# Fitting a minibinder to a Bacillales histidine phosphatase

The surface this binder covers is mostly loops, with a few helices alongside. It belongs to a histidine phosphatase family protein from Bacillales, and it mixes charged side chains, nonpolar patches and a glycine-rich stretch of backbone. Against it sits a helical minibinder of 81 residues.

Target sequence: MTSICLIRHGETDWNKKGILQGTKDTPLNSNGIIQAHQCSEFLKNSQWDILATSPLQRAKQTAQIINNNHNIPLIEVKKFMERHYGDAEGMTVEERNTKFPDQKYRDQETWTDLQERSMEGLYELHERFTNQKILLVSHGAVINAILATLSNGEIGTGKTVLRNTCMNHLHFHGKWSIEQYNVVSHLSQYNDQENIVHY

Starting binder sequence: MSSEPTTASERFDDVLRRLRESPEAAREPVRRFVEYLDELGDEDAAAGVADRFQEAAGGEAGDALARAVLSRDPSLFEQLR

The predicted pose of the binder on its target:
């Protein structure tokens, strides 16, 4: 059985400021670094075989911090890059409201394309690392696309607001399934968070 | 009353349930959901919610919901009808 713990990167200043990031290569802020260390500490007592990450800096930094307690191979997987939001990247809500009153952004990656590449990435990890335990660091839209696909829309995109460094546990047994999602018990500000799903 | 939603999923479902009653019934749920998203500041979440409302509600209501969410302005939904 292949297992994935799918982790959203730590906080960035653009997360805090409400600036749409997409493929812009923003770094973790100081709180994001703290979150990544808390995630690393929580994971230290579990065994993992490989750490996969989006190549974007905020994901890679989160993965590197987690790997300080594990010292396992770290690989970059482009299929787990954040959704491309086209012309809206780098804009605040106010700027988007002014420039795009209809909220339509040129060159935005479609939901279908995001969903397809995200799921292809999961199956590629299973085939490459069959029956191994994988840590995967990615982004909000990617993780939500995966959750929505695996749950037939019961969770994920539109219905789940993923916290920075939230953990999502997936298992492959003939197909991918969700065990838990949006787990933040490692973060001090979310002491009572429970999202247990068995699909 | 324990009917107040606490998760994004519960908030999403509440908006749709109330919208099936009437656009008027959905106004307060929409305002609360937009406020929730604004406090979180997560633009990926807002984009995902907007896509999902357009799929689920469709038509003029779906567009109004999506615009209210993406703009962080519930009044864009309140203008419906």
């Amino acid at each position: 059985m292949t297992s994935i713990c799918l982790i959203r990167h730590g906080e960035t200043d653009w997360n805090k400021k409400g600036i749409l990031q997409g493929t812009k290569d923003t770094p973790l802020n100081s709180n994001g670094i703290i979150q990544a260390h808390q995630c690393s500490e929580f994971l230290k007592n579990s065994q993992w075989d490989i750490l996969a990450t989006s190549p974007l800096q905020r994901a890679k930094q989160t993965a590197q911090i987690i790997n300080n307690n594990h010292n396992i191979p770290l690989i970059e997987v482009k299929k787990f890059m954040e959704r491309h939001y086209g012309d809206a990247e780098g804009m605040t809500v106010e700027e988007r409201n002014t420039k795009f009153p209809d909220q339509k952004y040129r060159d935005q990656e479609t939901w279908t394309d995001l969903q397809e590449r995200s799921m292809e990435g999961l199956y590629e990890l299973h085939e490459r690392f069959t029956n191994q335990k994988i840590l995967l660091v990615s982004h909000g839209a990617v993780i939500n696309a995966i959750l929505a696909t695996l749950s037939n829309g019961e969770i994920g995109t539109g219905k789940t607001v993923l916290r920075n460094t939230c953990m999502n546990h997936l298992h492959f047994h003939g197909k991918w399934s969700i065990e838990q999602y949006n787990v933040v018990s490692h973060l001090s500000q979310y002491n009572d968070q429970e999202n247990i799903v068995h699909y | 009353m324990s009917s107040e939603p606490t998760t994004a999923s519960e908030r999403f479902d509440d908006v749709l349930r109330r919208l099936r009653e009437s656009p008027e019934a959905a106004r307060e749920p929409v305002r609360r959901f937009v406020e929730y998203l604004d406090e979180l500041g997560d633009e990926d979440a807002a984009a995902g919610v907007a896509d999902r409302f357009q799929e689920a509600a469709g038509g003029e209501a779906g567009d109004a919901l999506a615009r209210a969410v993406l703009s962080r302005d519930p009044s864009l939904f309140e203008q419906l009808r």

Each variant makes one mutation in the parent sequence, meaning the best binder design up to that point. All structures and binding effects here are computed with a model, and none is measured.

## Helix 1 and the glycine-rich loop

According to the structural model, S to A at position 9 greatly increases binding. The local contacts don't explain this: serine and alanine both rest against target K159 and share a backbone-to-backbone hydrogen bond with it. Alanine favors helices more than serine does, so it may steady helix 1. Farther away, binder D42 and D44 pick up hydrogen bonds to target N15. A9 joins the parent sequence.

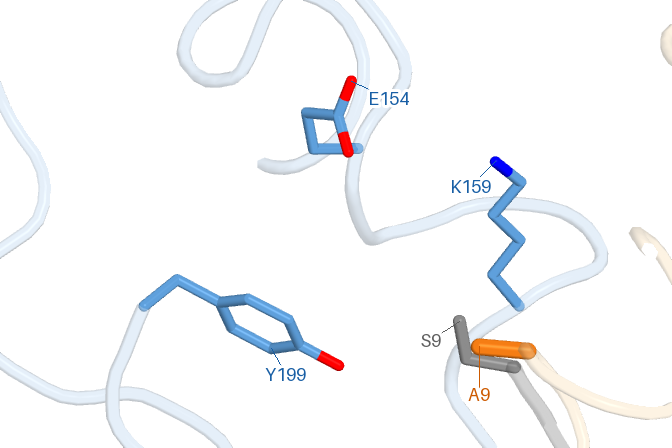
S to A at position 9 near target E154, K159 and Y199, with the old side chain gray, the new one orange and target residues blue. These views use one predicted model apiece and draw its polar contacts as dashes; a bond that most other predictions lack is treated as absent in the text.

## Helix 4 at the edge of the site

The variant with S to Y at position 71 is set against the parent sequence, and its predicted binding is far inferior. The backbone of S71 hydrogen-bonds to target N97, whereas with tyrosine the model cannot place the binder reliably. This spot may need a small side chain, and serine stays.

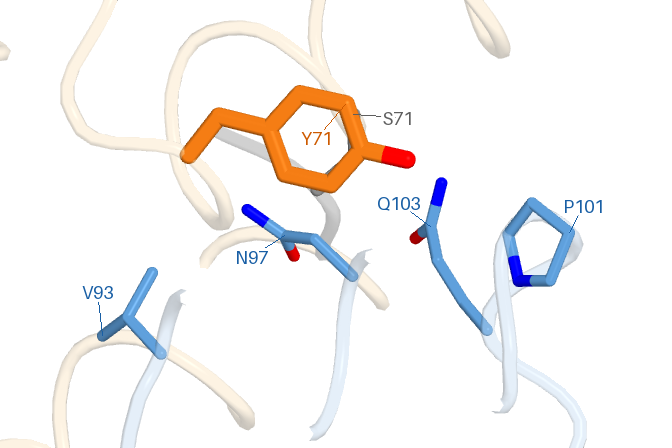
S to Y at position 71, with target V93, N97, P101 and Q103.

For L to H at position 70, the computed effect on binding is flat. Leucine touches target Q103 and hydrogen-bonds through its backbone to target R96. Histidine keeps both contacts and adds hydrogen bonds to target R96 and Y105. These may only repay the cost of taking polar groups out of water. The parent sequence keeps leucine.

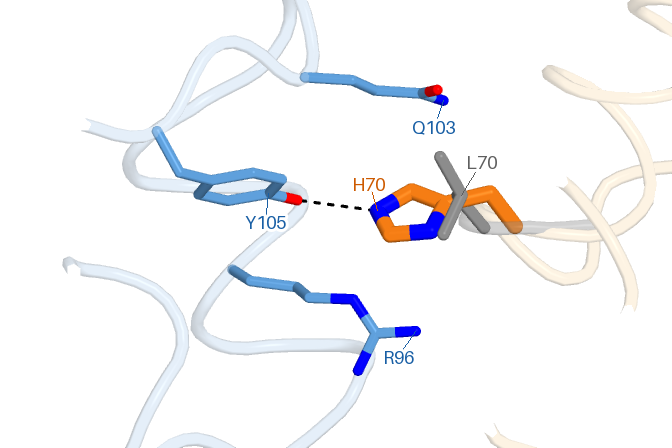
L to H at position 70, with target R96, Q103 and Y105.

## Polar and aromatic contacts across the binding face

In the presence of E to Q at position 43, modelled binding appears diminished. E43, at the start of helix 3, lies against target G18, I19 and L20 and forms a salt bridge with target R96. Glutamine has a similar shape but offers R96 only a hydrogen bond, and it loses I19. Binder D42 also lets go of target N15. The negative charge probably matters, and E43 stays.

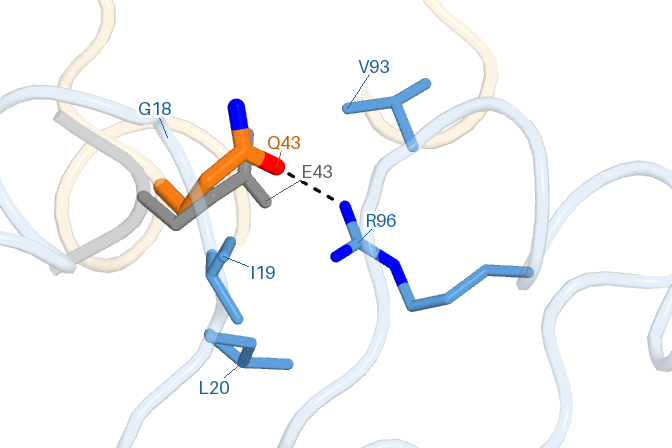
E to Q at position 43, with target G18, I19, L20, V93 and R96.

With the parent sequence as the baseline, F to L at position 12 sharply lowers predicted affinity. F12 reaches from helix 1 to lie on target G158 and K159, and the leucine variant yields no dependable complex. A flat ring likely covers this part of the loop better than a smaller, branched side chain can. Phenylalanine is retained.

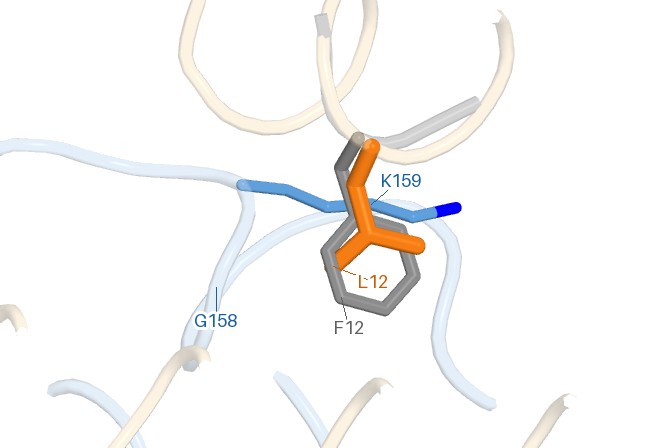
F to L at position 12, laid onto the parent's pose, with target G158 and K159.

According to the model, S to N at position 71 greatly decreases binding. As with tyrosine, no trustworthy structure emerges, so the fate of the backbone hydrogen bond to target N97 is unknown. Asparagine is polar and only modestly larger than serine, which suggests a tight limit on size or local geometry. S71 remains.

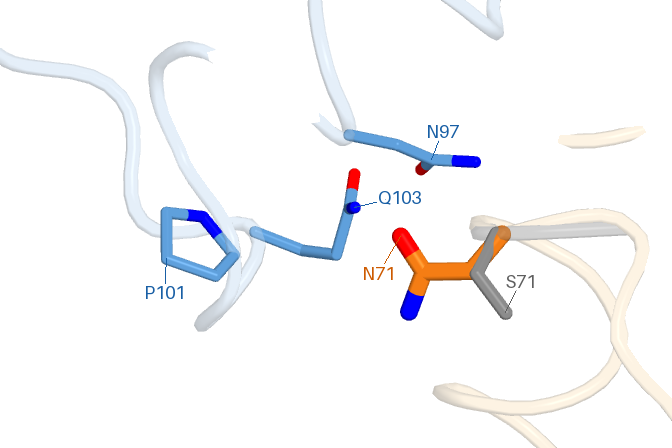
S to N at position 71, laid onto the parent's pose, with target N97, P101 and Q103.

## The first turns of helix 3

Set against the parent sequence, the variant with D to V at position 44 has far inferior predicted binding. D44 hydrogen-bonds to target N15 and Q21, although it sits near the like charge of target E82. Valine removes that repulsion, but its side chain cannot hydrogen-bond, and the binder's placement becomes uncertain. The polar contacts seem to outweigh the repulsion, and the mutation is dropped.

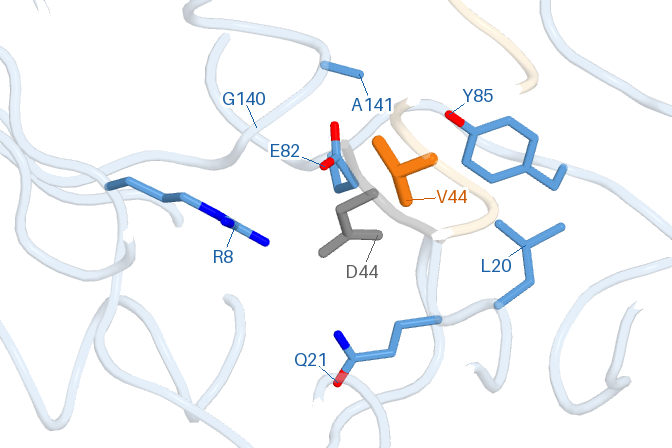
D to V at position 44, laid onto the parent's pose, with target R8, Q21, E82 and Y85.

The computed outcome for D to F at position 44 is strongly negative for binding. Again the model settles on no reliable arrangement. With both a small and a large hydrophobic residue faring poorly, the likely lesson is that this polar site suits aspartate's hydrogen bonding or charge. D44 stays.

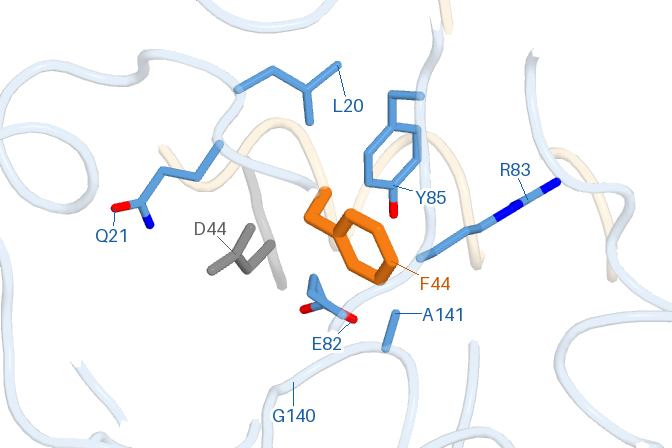
D to F at position 44, laid onto the parent's pose, with target Q21, E82, R83 and Y85.

In the presence of A to V at position 47, modelled binding appears enhanced. Alanine only grazes target Y85, A141 and T157, while valine's extra methyl groups settle against target L20 and Y85. Binder E43 also gains contact with target V93. The added nonpolar packing apparently outweighs the loss of the hydrogen bonds from binder D42 and D44 to target N15. V47 is carried forward.

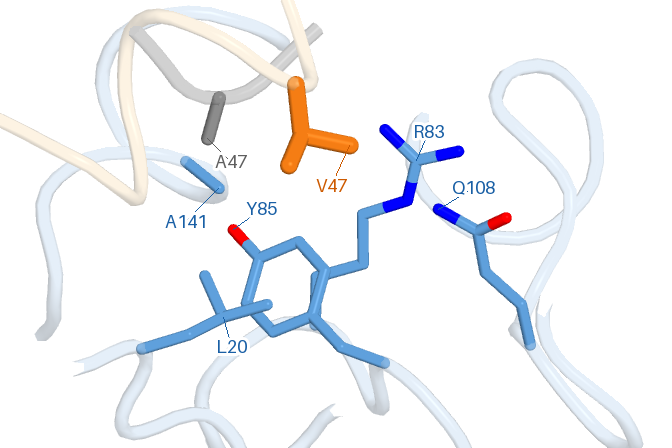
A to V at position 47, with target L20, Y85 and A141.

## Helices 1 and 3 around the glycine-rich loop

Relative to the updated parent sequence, D to W at position 13 steeply lowers predicted affinity. D13, on helix 1, forms a salt bridge with target K159. Tryptophan still leans on that lysine but cannot pair with its charge, and bulk seems a poor substitute. Aspartate is kept.

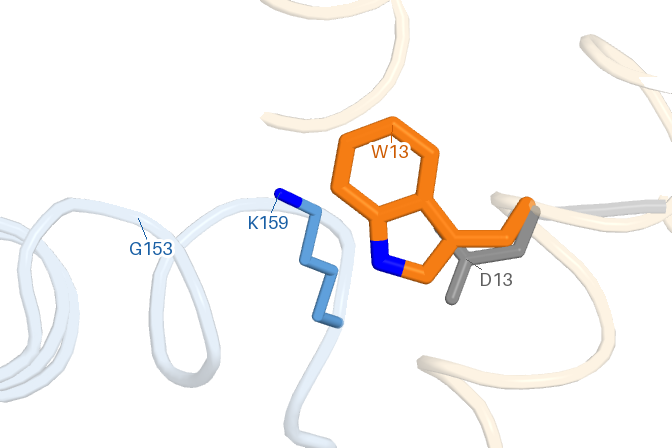
D to W at position 13, with target G153 and K159.

According to the structural model, R to Y at position 52 decreases binding. From helix 3, R52 hydrogen-bonds to the backbone of target G153 and T157, despite the positive charge of target K159 nearby. Tyrosine avoids that repulsion, keeps the G153 bond and rests on target T157 and G158, but it loses the T157 bond. Arginine's spread of hydrogen-bond donors probably suits this backbone better, and R52 stays.

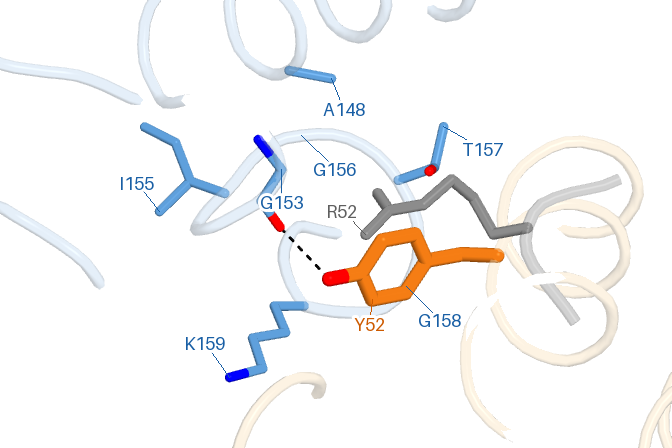
R to Y at position 52, with target G153, T157, G158 and K159.

The variant with A to F at position 45 is set against the parent sequence, and its predicted binding is far superior. In the parent, this helix 3 alanine makes no consistent contact with the target. Phenylalanine stretches along target G158, K159, T160 and V161, plausibly filling a gap beside the loop. Binder R52 and E55 also come to rest on target W111, while binder A8 and E43 lose touch with target K159 and V93, respectively. F45 joins the parent sequence.

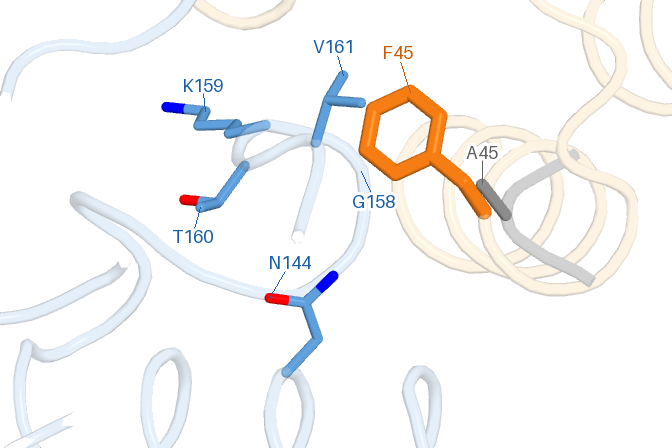
A to F at position 45, with target G158, K159, T160 and V161.

## Helix 4 and the loop at target P101

Computed against the new parent sequence, R to A at position 67 is neutral for binding. R67 only brushes target P101 and D102, and alanine makes no lasting contact. The long side chain apparently contributes little to the interface, but removing it gains nothing, so R67 remains.

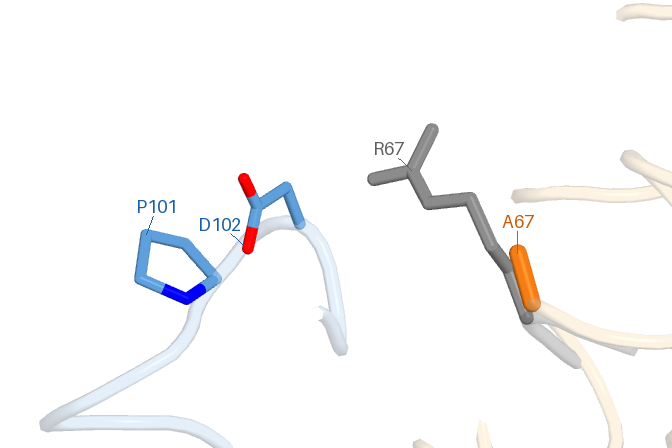
R to A at position 67, with target P101 and D102.

With R to L at position 67, modelled binding appears unaffected. Leucine sits against target D102 and Q103, a steadier contact than arginine makes. These polar neighbors probably offer a hydrophobic side chain little reward, and the parent sequence is unchanged.

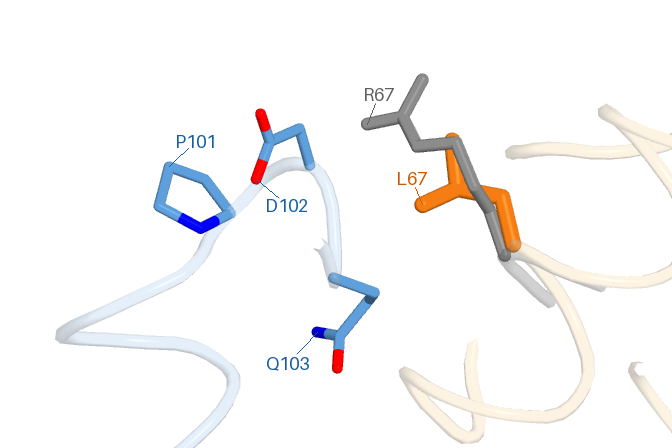
R to L at position 67, with target P101, D102 and Q103.

## Charged contacts and the rim

With the parent sequence as the baseline, D to M at position 51 lowers predicted affinity. D51, on helix 3, forms a salt bridge with target R83 and touches target W111. Methionine keeps only the W111 contact, and binder R52 and E55 both lose theirs with that ring. The missing charge pair is a likely cause, and D51 stays.

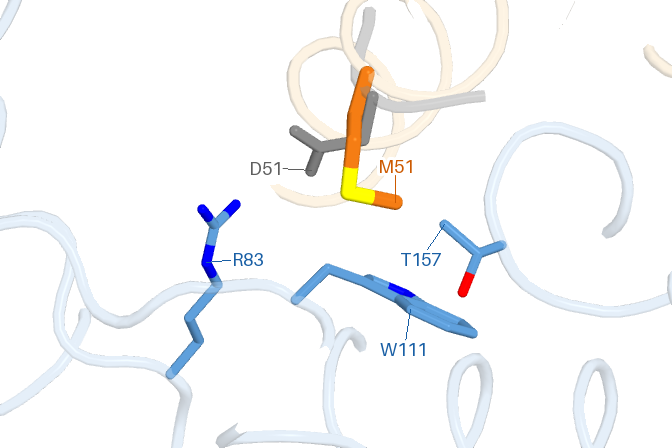
D to M at position 51, with target R83, W111 and T157.

According to the model, T to N at position 7 leaves binding about the same. T7 lies in the loop before helix 1 and just skims target Q193 and E194, while asparagine finds no regular partner. There seems to be little interaction to lose here. Threonine is kept.

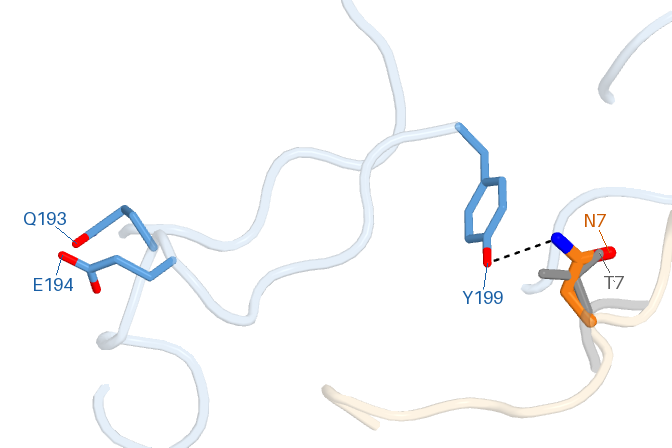
T to N at position 7, with target Q193, E194 and Y199.

The variant with L to Q at position 70 is indistinguishable from the parent sequence in predicted binding. Both side chains lie against target Q103. Together with the histidine result, this suggests that the helix 4 position accepts polar and nonpolar residues alike. L70 remains.

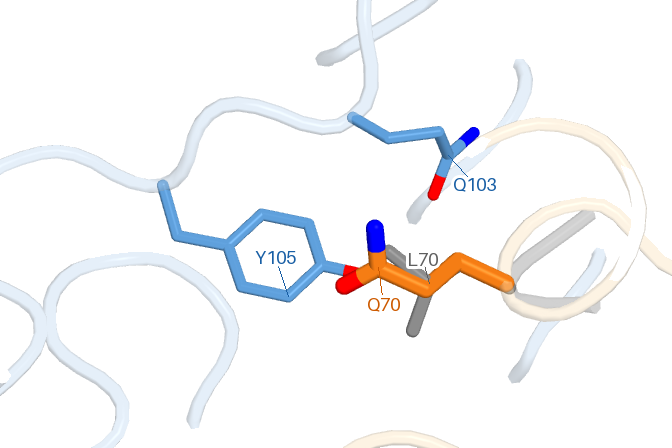
L to Q at position 70, with target Q103 and Y105.

For D to R at position 13, the computed outcome is strongly negative for binding. Arginine forms a salt bridge with target E154 and hydrogen-bonds to its backbone, but it replaces the salt bridge to target K159 with a meeting of like charges. Binder R52 also loses its hydrogen bond to target G153. As with tryptophan, the result points to the value of a negative charge beside K159. D13 stays.

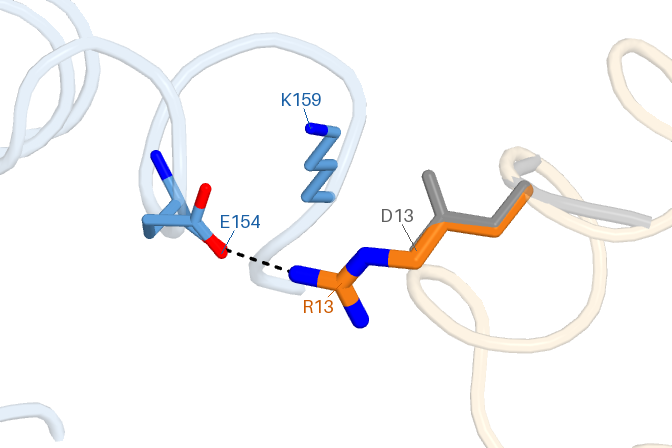
D to R at position 13, with target E154 and K159.

## The whole interface

The best design combines S to A at position 9, A to F at position 45 and A to V at position 47. Its predicted binding is far better than that of the starting sequence, and the model is confident in its interface.

Best binder sequence: MSSEPTTAAERFDDVLRRLRESPEAAREPVRRFVEYLDELGDEDFAVGVADRFQEAAGGEAGDALARAVLSRDPSLFEQLR

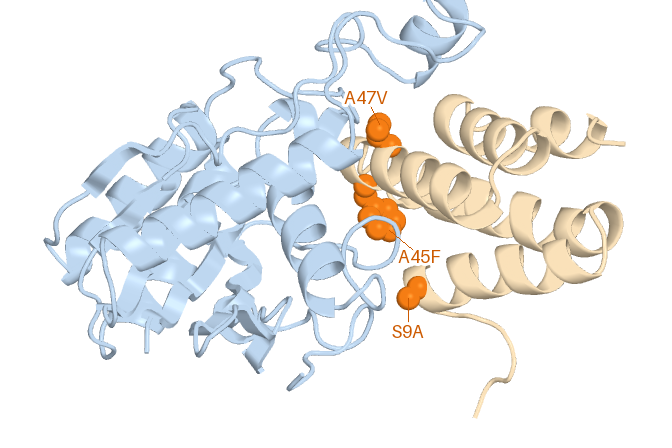
The whole final complex, with the target pale blue, the binder pale orange and the side chains that differ from the start as orange spheres.

The predictions favor a binder that closely covers the target's glycine-rich loop, from G153 to V161. That means phenylalanines at binder positions 12 and 45, alanine at 9, an aspartate at 13 to pair with target K159, and an arginine at 52 to hydrogen-bond to the loop's backbone. Along helix 3, they favor valine at 47 against target L20 and Y85, flanked by acidic side chains. In the final model, binder E43, D44 and D51 pair with target R96, R8 and R83, respectively.

The predictions argue against trading those acidic residues for uncharged ones, reversing the charge at 13, replacing the ring at 12 with leucine, or enlarging the serine at 71. Binder positions 7, 67 and 70 tolerate the mutations tried, but even where these add contacts, they bring no expected gain in binding.